Nanobody variants against RNA polymerase subunit sigma-24

The target is RNA polymerase subunit sigma-24 from the Patescibacteria group, or possibly one domain of it: MKKGSFEAFYNKNLDRIYRYVFFRVGRNRDVCEDLVSEIFMKALKHFEKYDPDISESAWIYRIAHNHLANHFRDTKQSADIDDVKFFLVGERGEETIITQEEQRHLYEALDKLEPDERRIVTMKYIEGYSYKEMSAVLDRTADALKVATHRTVKKLRSLLKSKKDYVSP

The starting nanobody, numbered sequentially rather than by an antibody scheme, is: EVQLVESGGGLVQPGGSLRLSCAASGRTFSYLFMGWFRQAPGQEREFVALILLRSGRTDYSDSAKGRFTISRDNAKNTVYLQMNSLKPEDTGVYFCAAFLSRLNALFYWGQGTQVTVSS

Structure prediction before any mutation:
């Protein structure tokens, strides 16, 4: 295979796809693991035949996106996957009240972003994509994405600062 | 660490059957799935069969479909490959692979077991 081995592909992409799914299914680990394993089963089945000129990141992201869209449709969840907000409720272990409150403020601020803004910032900072990889996924230039991301981070900081200044010690 | 140990390979006549086993030991992490790959001399490893360890859902390569069956025994951390109607083109080294669910992406190979189908 000109595109490298499936094991290298899996090791590179598992964490990103896991994070993508996990936060969109309410941080439910069991549901996330089922969906992630199905996504990579699909990827493995088609791995030898996909066009190596396509971005690897774009390819697996599309598989994951389509799989989640089907999941939400099949479970009669009404939300469009592009409009699915991050769930604020999860089964996290104990965290300090300040740490949990800071996380809740972050997710609330993310929910106030436009869907495109939220997708860009979550791809960059939660899922860990480079601007080049995001360019291939989103069909926008890396420079435009960098500008949009920096503008969105500034907006996010403003939203968090107002909450932090009020509740922060 | 995880170790995968394959067994059950051997020499068999065309049309015969073999049952491969892959025992996983070491860490007890949740595996997302396990599978079998094979490699003929001078060729790259190719996918043969796969099982999702939570749901039990399986998938097969076109060459394996209908002849091979993958199964699991989660209590023993073992997967099996029942190979029926073997053909000379099934000859090769069969490798077990495991894919873990942890966020520090892990993929493990076994050492392989030889399967030879020859008259």
């Amino acid at each position: 295979m000109k595109k490298g081995s499936f094991e290298a592909f899996y090791n590179k992409n598992l964490d990103r796809i896991y994070r993508y799914v996990f936060f969109r299914v309410g941080r439910n680990r069991d549901v996330c693991e089922d969906l992630v394993s199905e996504i990579f089963m699909k990827a493995l089945k088609h791995f030898e035949k996909y066009d190596p000129d396509i971005s690897e990141s774009a390819w697996i992201y599309r598989i994951a996106h389509n799989h989640l869209a089907n999941h939400f449709r099949d479970t009669k969840q009404s939300a469009d996957i592009d409009d699915v907000k991050f769930f604020l409720v999860g089964e996290r272990g104990e965290e300090t009240i300040i740490t949990q409150e800071e996380q809740r403020h972050l997710y609330e601020a993310l929910d106030k972003l436009e869907p495109d803004e939220r997708r860009i910032v979550t791809m960059k900072y939660i899922e860990g994509y480079s601007y080049k990889e995001m360019s291939a996924v989103l069909d926008r230039t890396a420079d435009a994405l960098k500008v949009a991301t920096h503008r969105t981070v500034k907006k996010l900081r403003s939203l968090l600062k107002s909450k932090k200044d009020y509740v922060s010690p | 660490e995880v170790q995968l140990v394959e067994s059950g390979g051997g020499l068999v006549q065309p049309g015969g059957s073999l049952r491969l086993s892959c025992a996983a030991s070491g860490r007890t992490f949740s595996y997302l799935f396990m599978g079998w790959f094979r490699q003929a001399p001078g060729q790259e490893r190719e996918f043969v069969a796969l099982i999702l360890l939570r749901s039990g859902r399986t998938d097969y390569s076109d060459s394996a479909k209908g002849r091979f069956t993958i199964s699991r025994d989660n209590a023993k951390n073992t997967v099996y490959l029942q190979m029926n109607s073997l053909k000379p083109e099934d000859t090769g080294v069969y490798f077990c692979a495991a894919f873990l669910s942890r966020l520090n992406a892990l993929f493990y190979w076994g050492q392989g077991t030889q399967v030879t189908v020859s008259s």

Every structure and binding outcome here comes from computation, not from experiment.

Leu52Ile in CDR2 and Leu106Ala in CDR3 together are predicted to boost binding. Ile52 lies against target Ser37, Glu38 and Met41, as leucine did, while residue 106, already marginal, now only grazes target Asn11. Binder Lys65 no longer sits near the like-charged target Lys45, but binder Ser101 loses a hydrogen bond to target Glu33. Neither substitution can be credited alone. Both are kept in the template, the best design so far, on which the next variant is built.

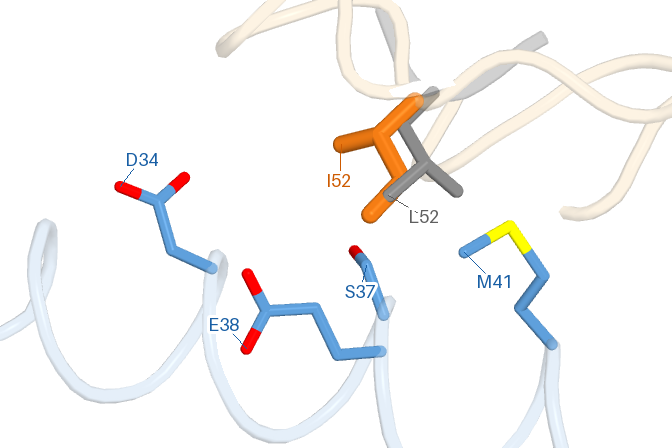
Leu52Ile beside target Ser37, Glu38 and Met41, with the old side chain gray, the new one orange and target residues blue. Each close-up shows one of several predicted models, with close polar atoms joined by dashes; the text goes by what most predictions agree on, which may be fewer bonds.

With Leu32Phe, Arg54Trp, Arg57Val and Arg102Asn, predicted affinity decreases sharply. No reliable pose emerges. In the template, the CDR2 arginines form salt bridges, Arg54 with target Asp30 and Asp34, and Arg57 with target Glu38. Removing their charge from this acidic surface is a plausible cause.

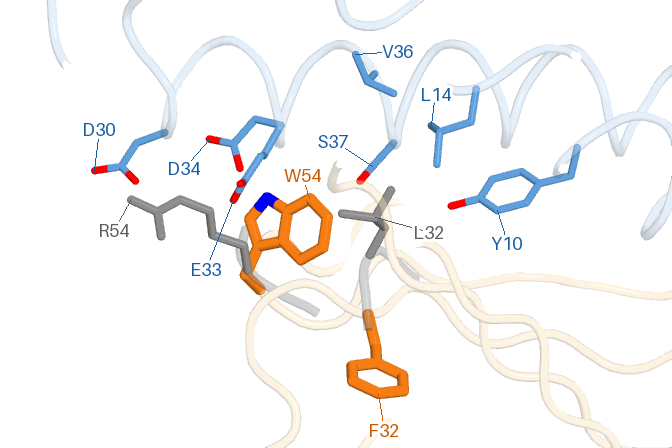
Arg54Trp and Leu32Phe near target Asp30, Glu33 and Asp34.

Phe33Leu, in CDR1, gives a better predicted binder. The phenylalanine reached target Tyr10, Ser37, Phe40 and Met41, whereas leucine touches only Ser37 and Met41. Since less contact accompanies the gain, the smaller, more flexible side chain may simply fit more easily. Leu33 joins the template.

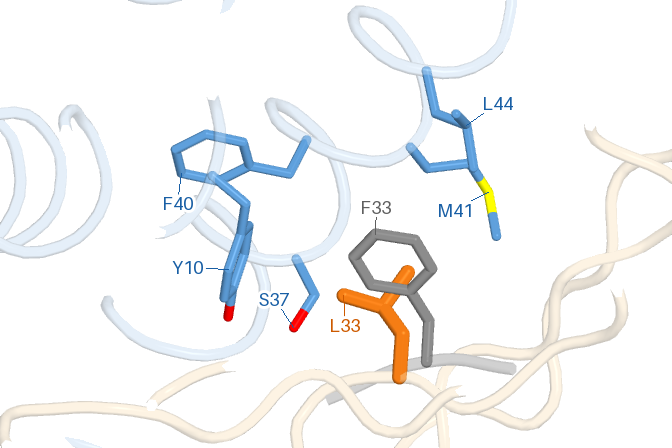
Phe33Leu with target Tyr10, Ser37, Phe40 and Met41.

Changing CDR3 by Leu100Val, Ser101Gly, Arg102Leu and Ala106Glu leaves predicted binding about the same. Val100 retains the backbone hydrogen bond to target Tyr10. Leu102 rests on target Tyr18 and Glu33, where arginine sat near the like-charged target Arg29. However, Glu106 only brushes target Tyr10, and binder Phe99 loses target Phe6. Gains and losses may cancel, and the template stays.

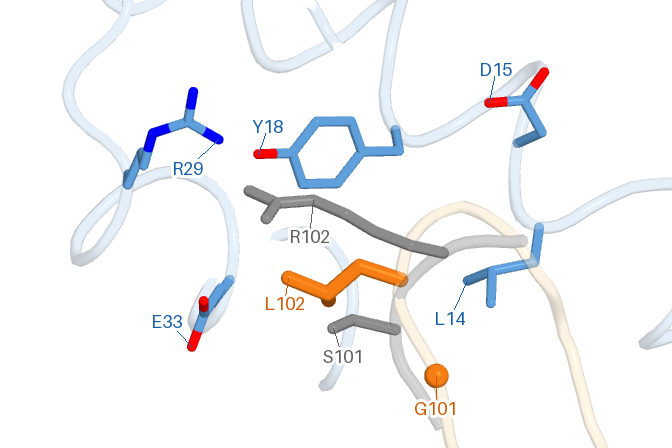
Arg102Leu and Ser101Gly near target Tyr18, Arg29 and Glu33.

The variant with Leu33Ser, Ile52Phe, Arg54His and Arg102Ser is far less likely to bind, by the model. The nanobody shifts on the target. His54 makes hydrogen bonds around target Asp30, Glu33 and Asp34, but the salt bridges are gone. Residues 33 and 52 both lose target Met41, and binder Phe47 and Leu50 lose target Leu44. The new polar contacts apparently cannot replace the lost charge pairing and hydrophobic cover.

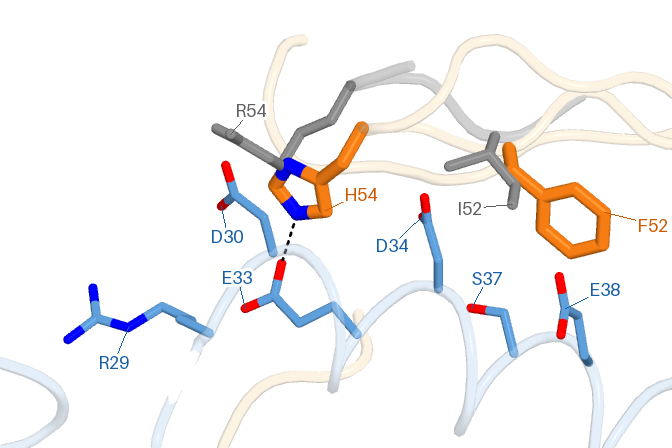
Arg54His and Ile52Phe near target Asp30, Asp34 and Glu38, with the old binder laid onto the new pose.

Phe99Tyr, in CDR3, is predicted to bind worse. The ring still sits against target Phe6 and Tyr10, though binder Leu32 loses touch with target Glu33. The only chemical difference is a hydroxyl, which suggests that this aromatic patch has little room for a polar group.

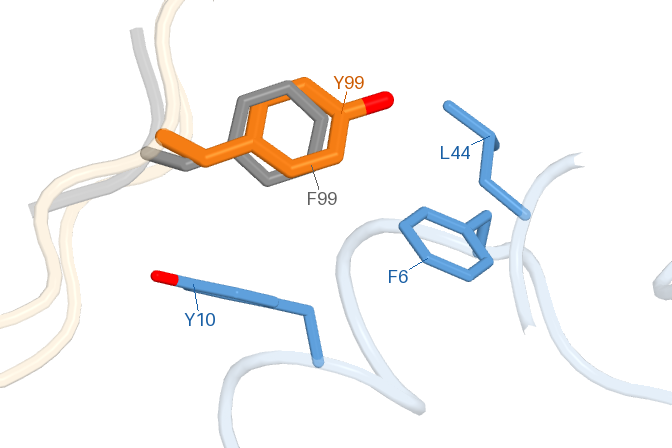
Phe99Tyr with target Phe6, Tyr10 and Leu44.

Arg54Tyr, Asp59Ile, Phe99His and Ser101Glu make a much poorer predicted binder. The model cannot place it with confidence. It gives up the Arg54 salt bridges, the bridge from Asp59 to target Lys45, and the nonpolar ring at 99. Any of these losses could matter.

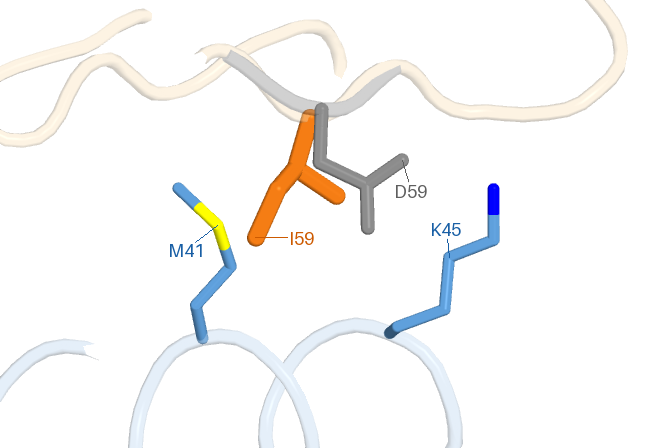
Asp59Ile beside target Met41 and Lys45, with the variant laid onto the template's pose.

Predicted binding drops steeply with Leu33Arg, Phe99Gln, Arg102Pro and Leu103Phe. There is no dependable pose to inspect. Charged or polar groups replace the side chains that covered target Met41, Phe6 and Tyr10, probably a poor match, and proline may also distort CDR3.

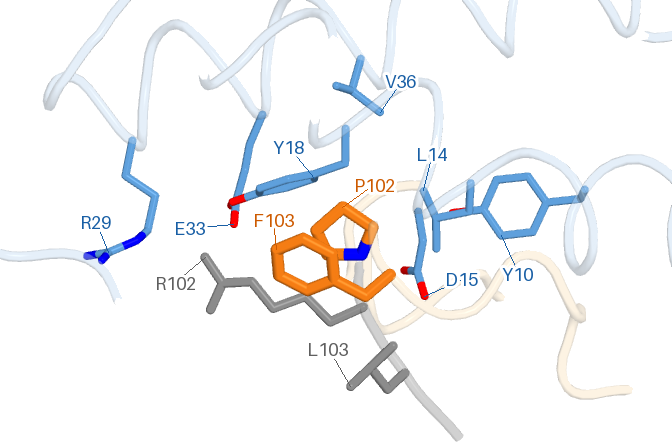
Leu103Phe and Arg102Pro near target Leu14, Asp15 and Arg29, with the variant laid onto the template's pose.

Leu32Gln with Phe107Arg is predicted to diminish binding. Leu32 leaned on target Glu33, while Phe107 lay against target Glu7 and Tyr10 and made a backbone hydrogen bond to target Asn11. Neither replacement holds a stable contact, even though arginine could in principle pair with Glu7. Nonpolar packing seems more useful at one or both positions.

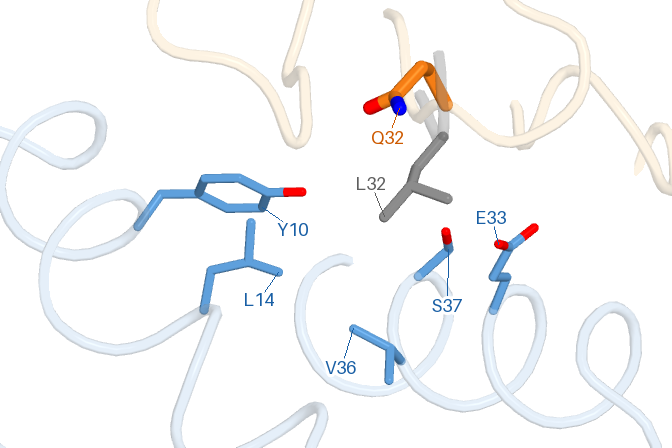
Leu32Gln near target Glu33, Val36 and Ser37.

Leu33Phe, a reversion, combined with Ala106Val decreases predicted affinity. Phe33 regains target Tyr10 and Phe40 but loses Met41. Val106 spreads onto target Asn11 and Leu14, while binder Phe107 comes off Tyr10. Added bulk around Tyr10 may crowd the interface, consistent with the earlier preference for Leu33.

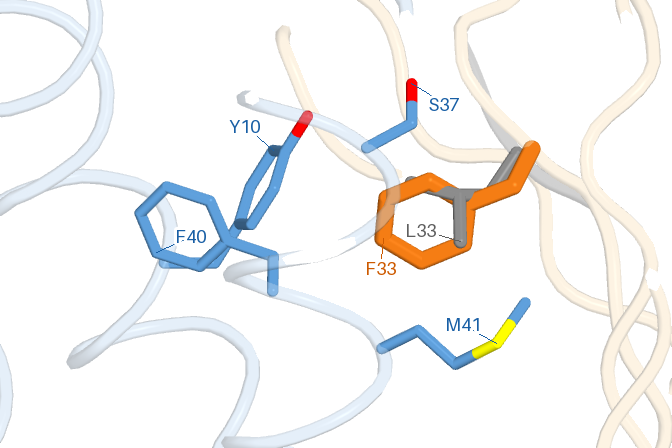
Leu33Phe with target Tyr10, Ser37, Phe40 and Met41.

Leu100Ile makes no clear difference to predicted binding. The hydrogen bond to target Tyr10 persists, and because it uses the binder's backbone, the side chain probably matters little. The template keeps leucine.

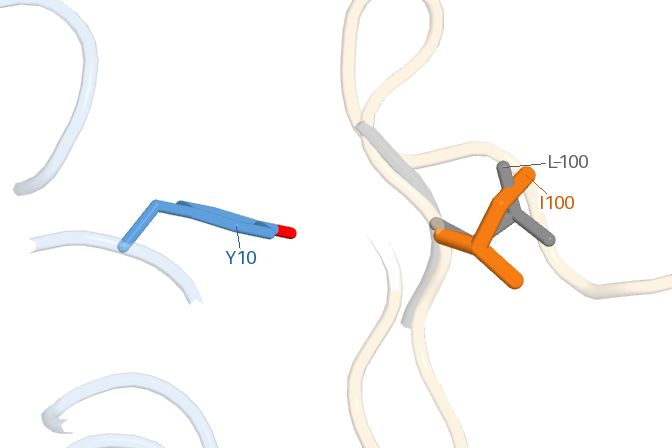
Leu100Ile beside target Tyr10.

A variant carrying Tyr31Ile, Leu100Val, Asn104Gly and Phe107Val is more likely to bind, by the model. Val107 still covers target Glu7 and Tyr10, though without the backbone bond to target Asn11, and Val100 keeps its bond to Tyr10. Residues 31 and 104 make no lasting contact before or after. Elsewhere, binder Ala105 gains target Asn11, and binder Arg57 settles against target Glu38. The loops may seat better, but the contacts single out no cause. All four substitutions enter the template.

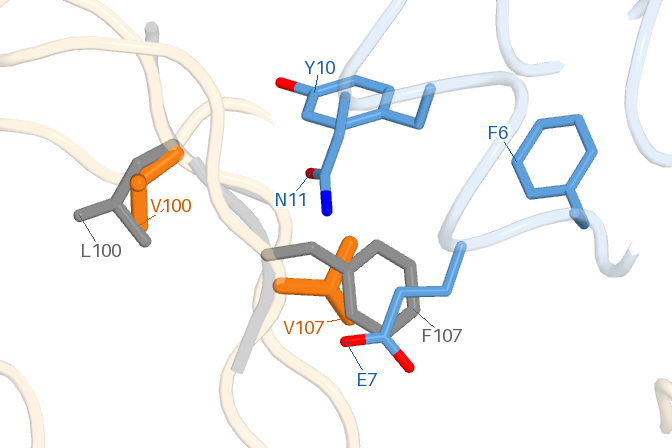
Phe107Val and Leu100Val near target Glu7, Tyr10 and Asn11.

Leu32Ile, Ile52Arg, Arg102Ser and Ala105Gly yield a poorer predicted binder. Ile32 adds contact with target Ser37, and Arg52 forms a salt bridge with target Glu38, but binder Arg57 stops packing there. Ser102 loses the bridge that arginine makes to target Glu33 in this template. Gly105 lacks the methyl that nestled against target Tyr10, Asn11 and Leu14. The lost packing may outweigh a new bridge to an already paired glutamate.

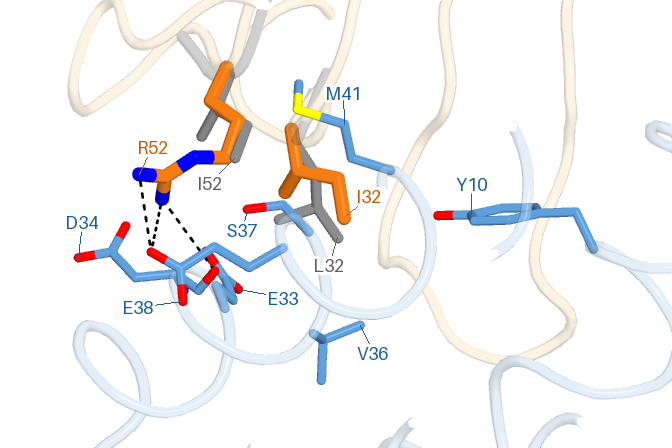
Ile52Arg and Leu32Ile near target Glu33, Ser37 and Glu38.

Predicted affinity holds roughly level with Val100Ala, Ser101Tyr, Arg102Asp and Ala106Thr. Where serine only skimmed the surface, Tyr101 lies on target Leu14, Asp15 and Tyr18 and hydrogen bonds to Asp15. Asp102 loses the bridge to target Glu33, possibly offsetting this. Ala100 keeps the backbone bond, and Thr106 remains peripheral. None is adopted.

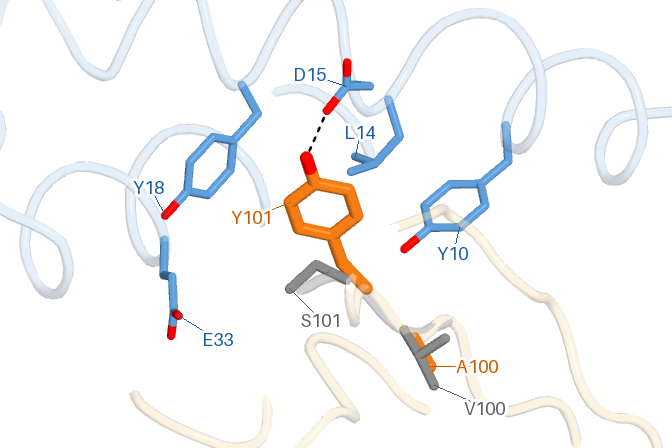
Ser101Tyr and Val100Ala near target Tyr10, Leu14, Asp15 and Tyr18.

Phe29Ser and Arg57Lys are predicted to bind about as well as the template. Binder residue 29, in CDR1, has no persistent contact in either form. Lys57 reproduces the packing and salt bridge with target Glu38, so either cation seems to serve. The template is unchanged.

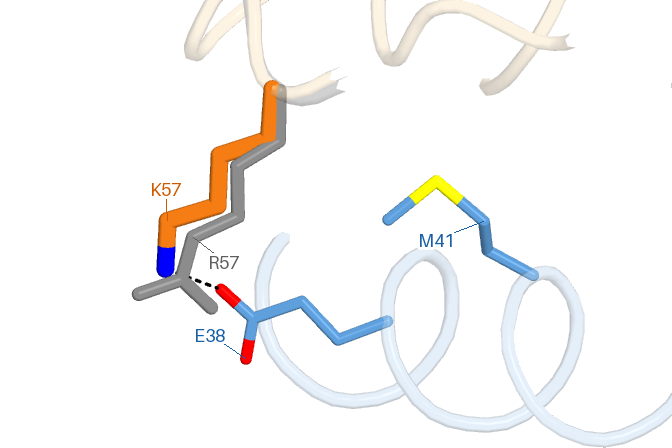
Arg57Lys with target Glu38 and Met41.

Ser101Arg alone has no appreciable effect on predicted affinity. The long side chain reaches target Leu14 and Tyr18, while neighboring binder Arg102 loses both its bridge to target Glu33 and its unfavorable approach to target Arg29. This looks like an even exchange, and serine stays.

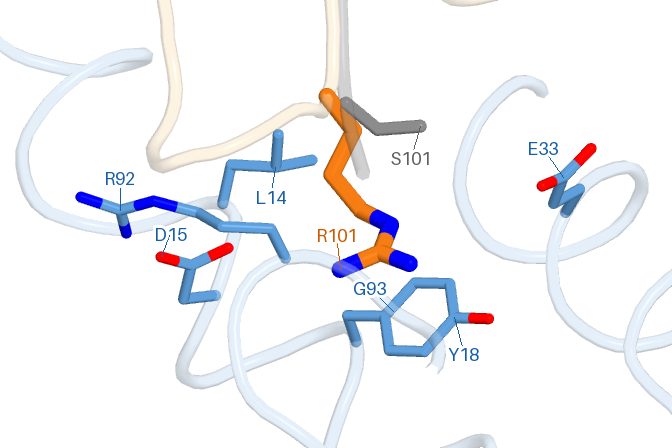
Ser101Arg near target Leu14, Asp15, Tyr18 and Glu33.

With Leu53Arg, Arg57Ser, Ser101Arg and Arg102Leu, predicted binding is essentially unchanged. Arg101 packs against target Leu14 and Tyr18 and pairs with target Asp15, while Arg53 just reaches target Glu33. Ser57 and Leu102 give up the bridges to target Glu38 and Glu33. Those bridges thus appear dispensable, at least when another forms. The template is retained.

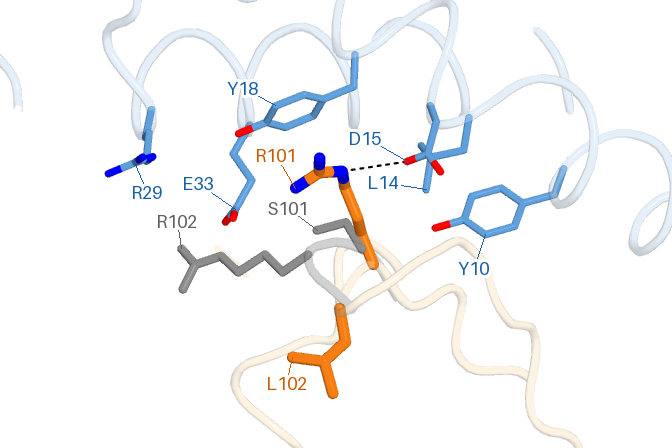
Ser101Arg and Arg102Leu near target Asp15, Tyr18 and Glu33.

Phe99Glu with Val107Lys is predicted to bind far worse. No convincing pose is found. Both substitutions put charges where nonpolar side chains covered the patch formed by target Phe6, Glu7 and Tyr10. Stripping water from those charges would be costly, a likely reason for the decline.

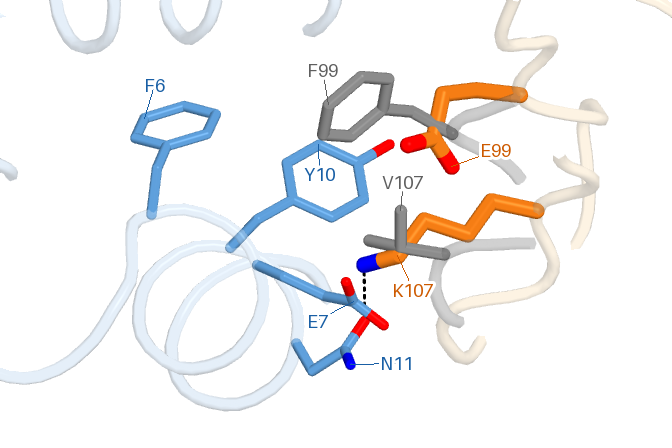
Val107Lys and Phe99Glu near target Phe6, Glu7 and Tyr10.

The best design carries Tyr31Ile, Phe33Leu, Leu52Ile, Leu100Val, Asn104Gly, Leu106Ala and Phe107Val. It is predicted to bind far better than the start, with moderate confidence in the modelled interface. Its sequence is: EVQLVESGGGLVQPGGSLRLSCAASGRTFSILLMGWFRQAPGQEREFVALIILRSGRTDYSDSAKGRFTISRDNAKNTVYLQMNSLKPEDTGVYFCAAFVSRLGAAVYWGQGTQVTVSS

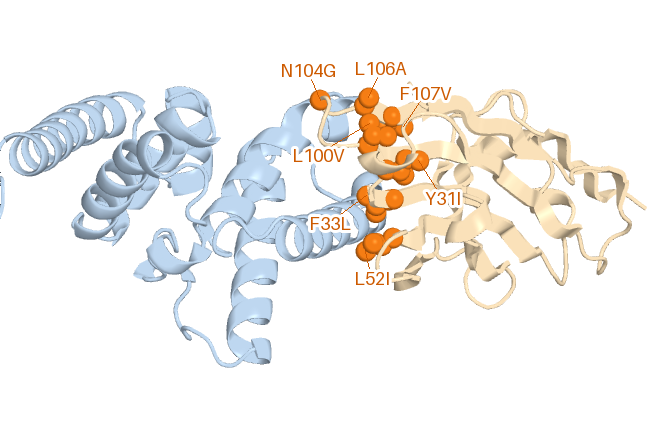
The final complex, with the target pale blue, the binder pale orange and side chains that differ from the start as orange spheres.

Against this helical surface, the predictions favor nonpolar side chains over two patches. Around target Phe6, Tyr10 and Leu14, the binder offers Phe99, Ala105 and Val107, supported by the backbone bond from residue 100 and a hydrogen bond from framework Trp109 to target Glu7. Along target Ser37, Met41 and Leu44, it offers Leu33, Ile52, Leu50 and framework Phe37 and Phe47. The clearest preferences, each tested alone, are leucine over phenylalanine at 33 and phenylalanine over tyrosine at 99.

Around these patches, the predictions favor complementary charge: binder Arg54 for target Asp30 and Asp34, and binder Asp59 and Asp62 for target Lys45 and Lys49. Every variant lacking Arg54 is a far poorer predicted binder, though each has other substitutions too. Binder positions 57, 100, 101 and 102 are more forgiving. The predictions argue against polar or charged side chains at binder positions 33, 99 and 107, and against adding bulk merely to gain contact.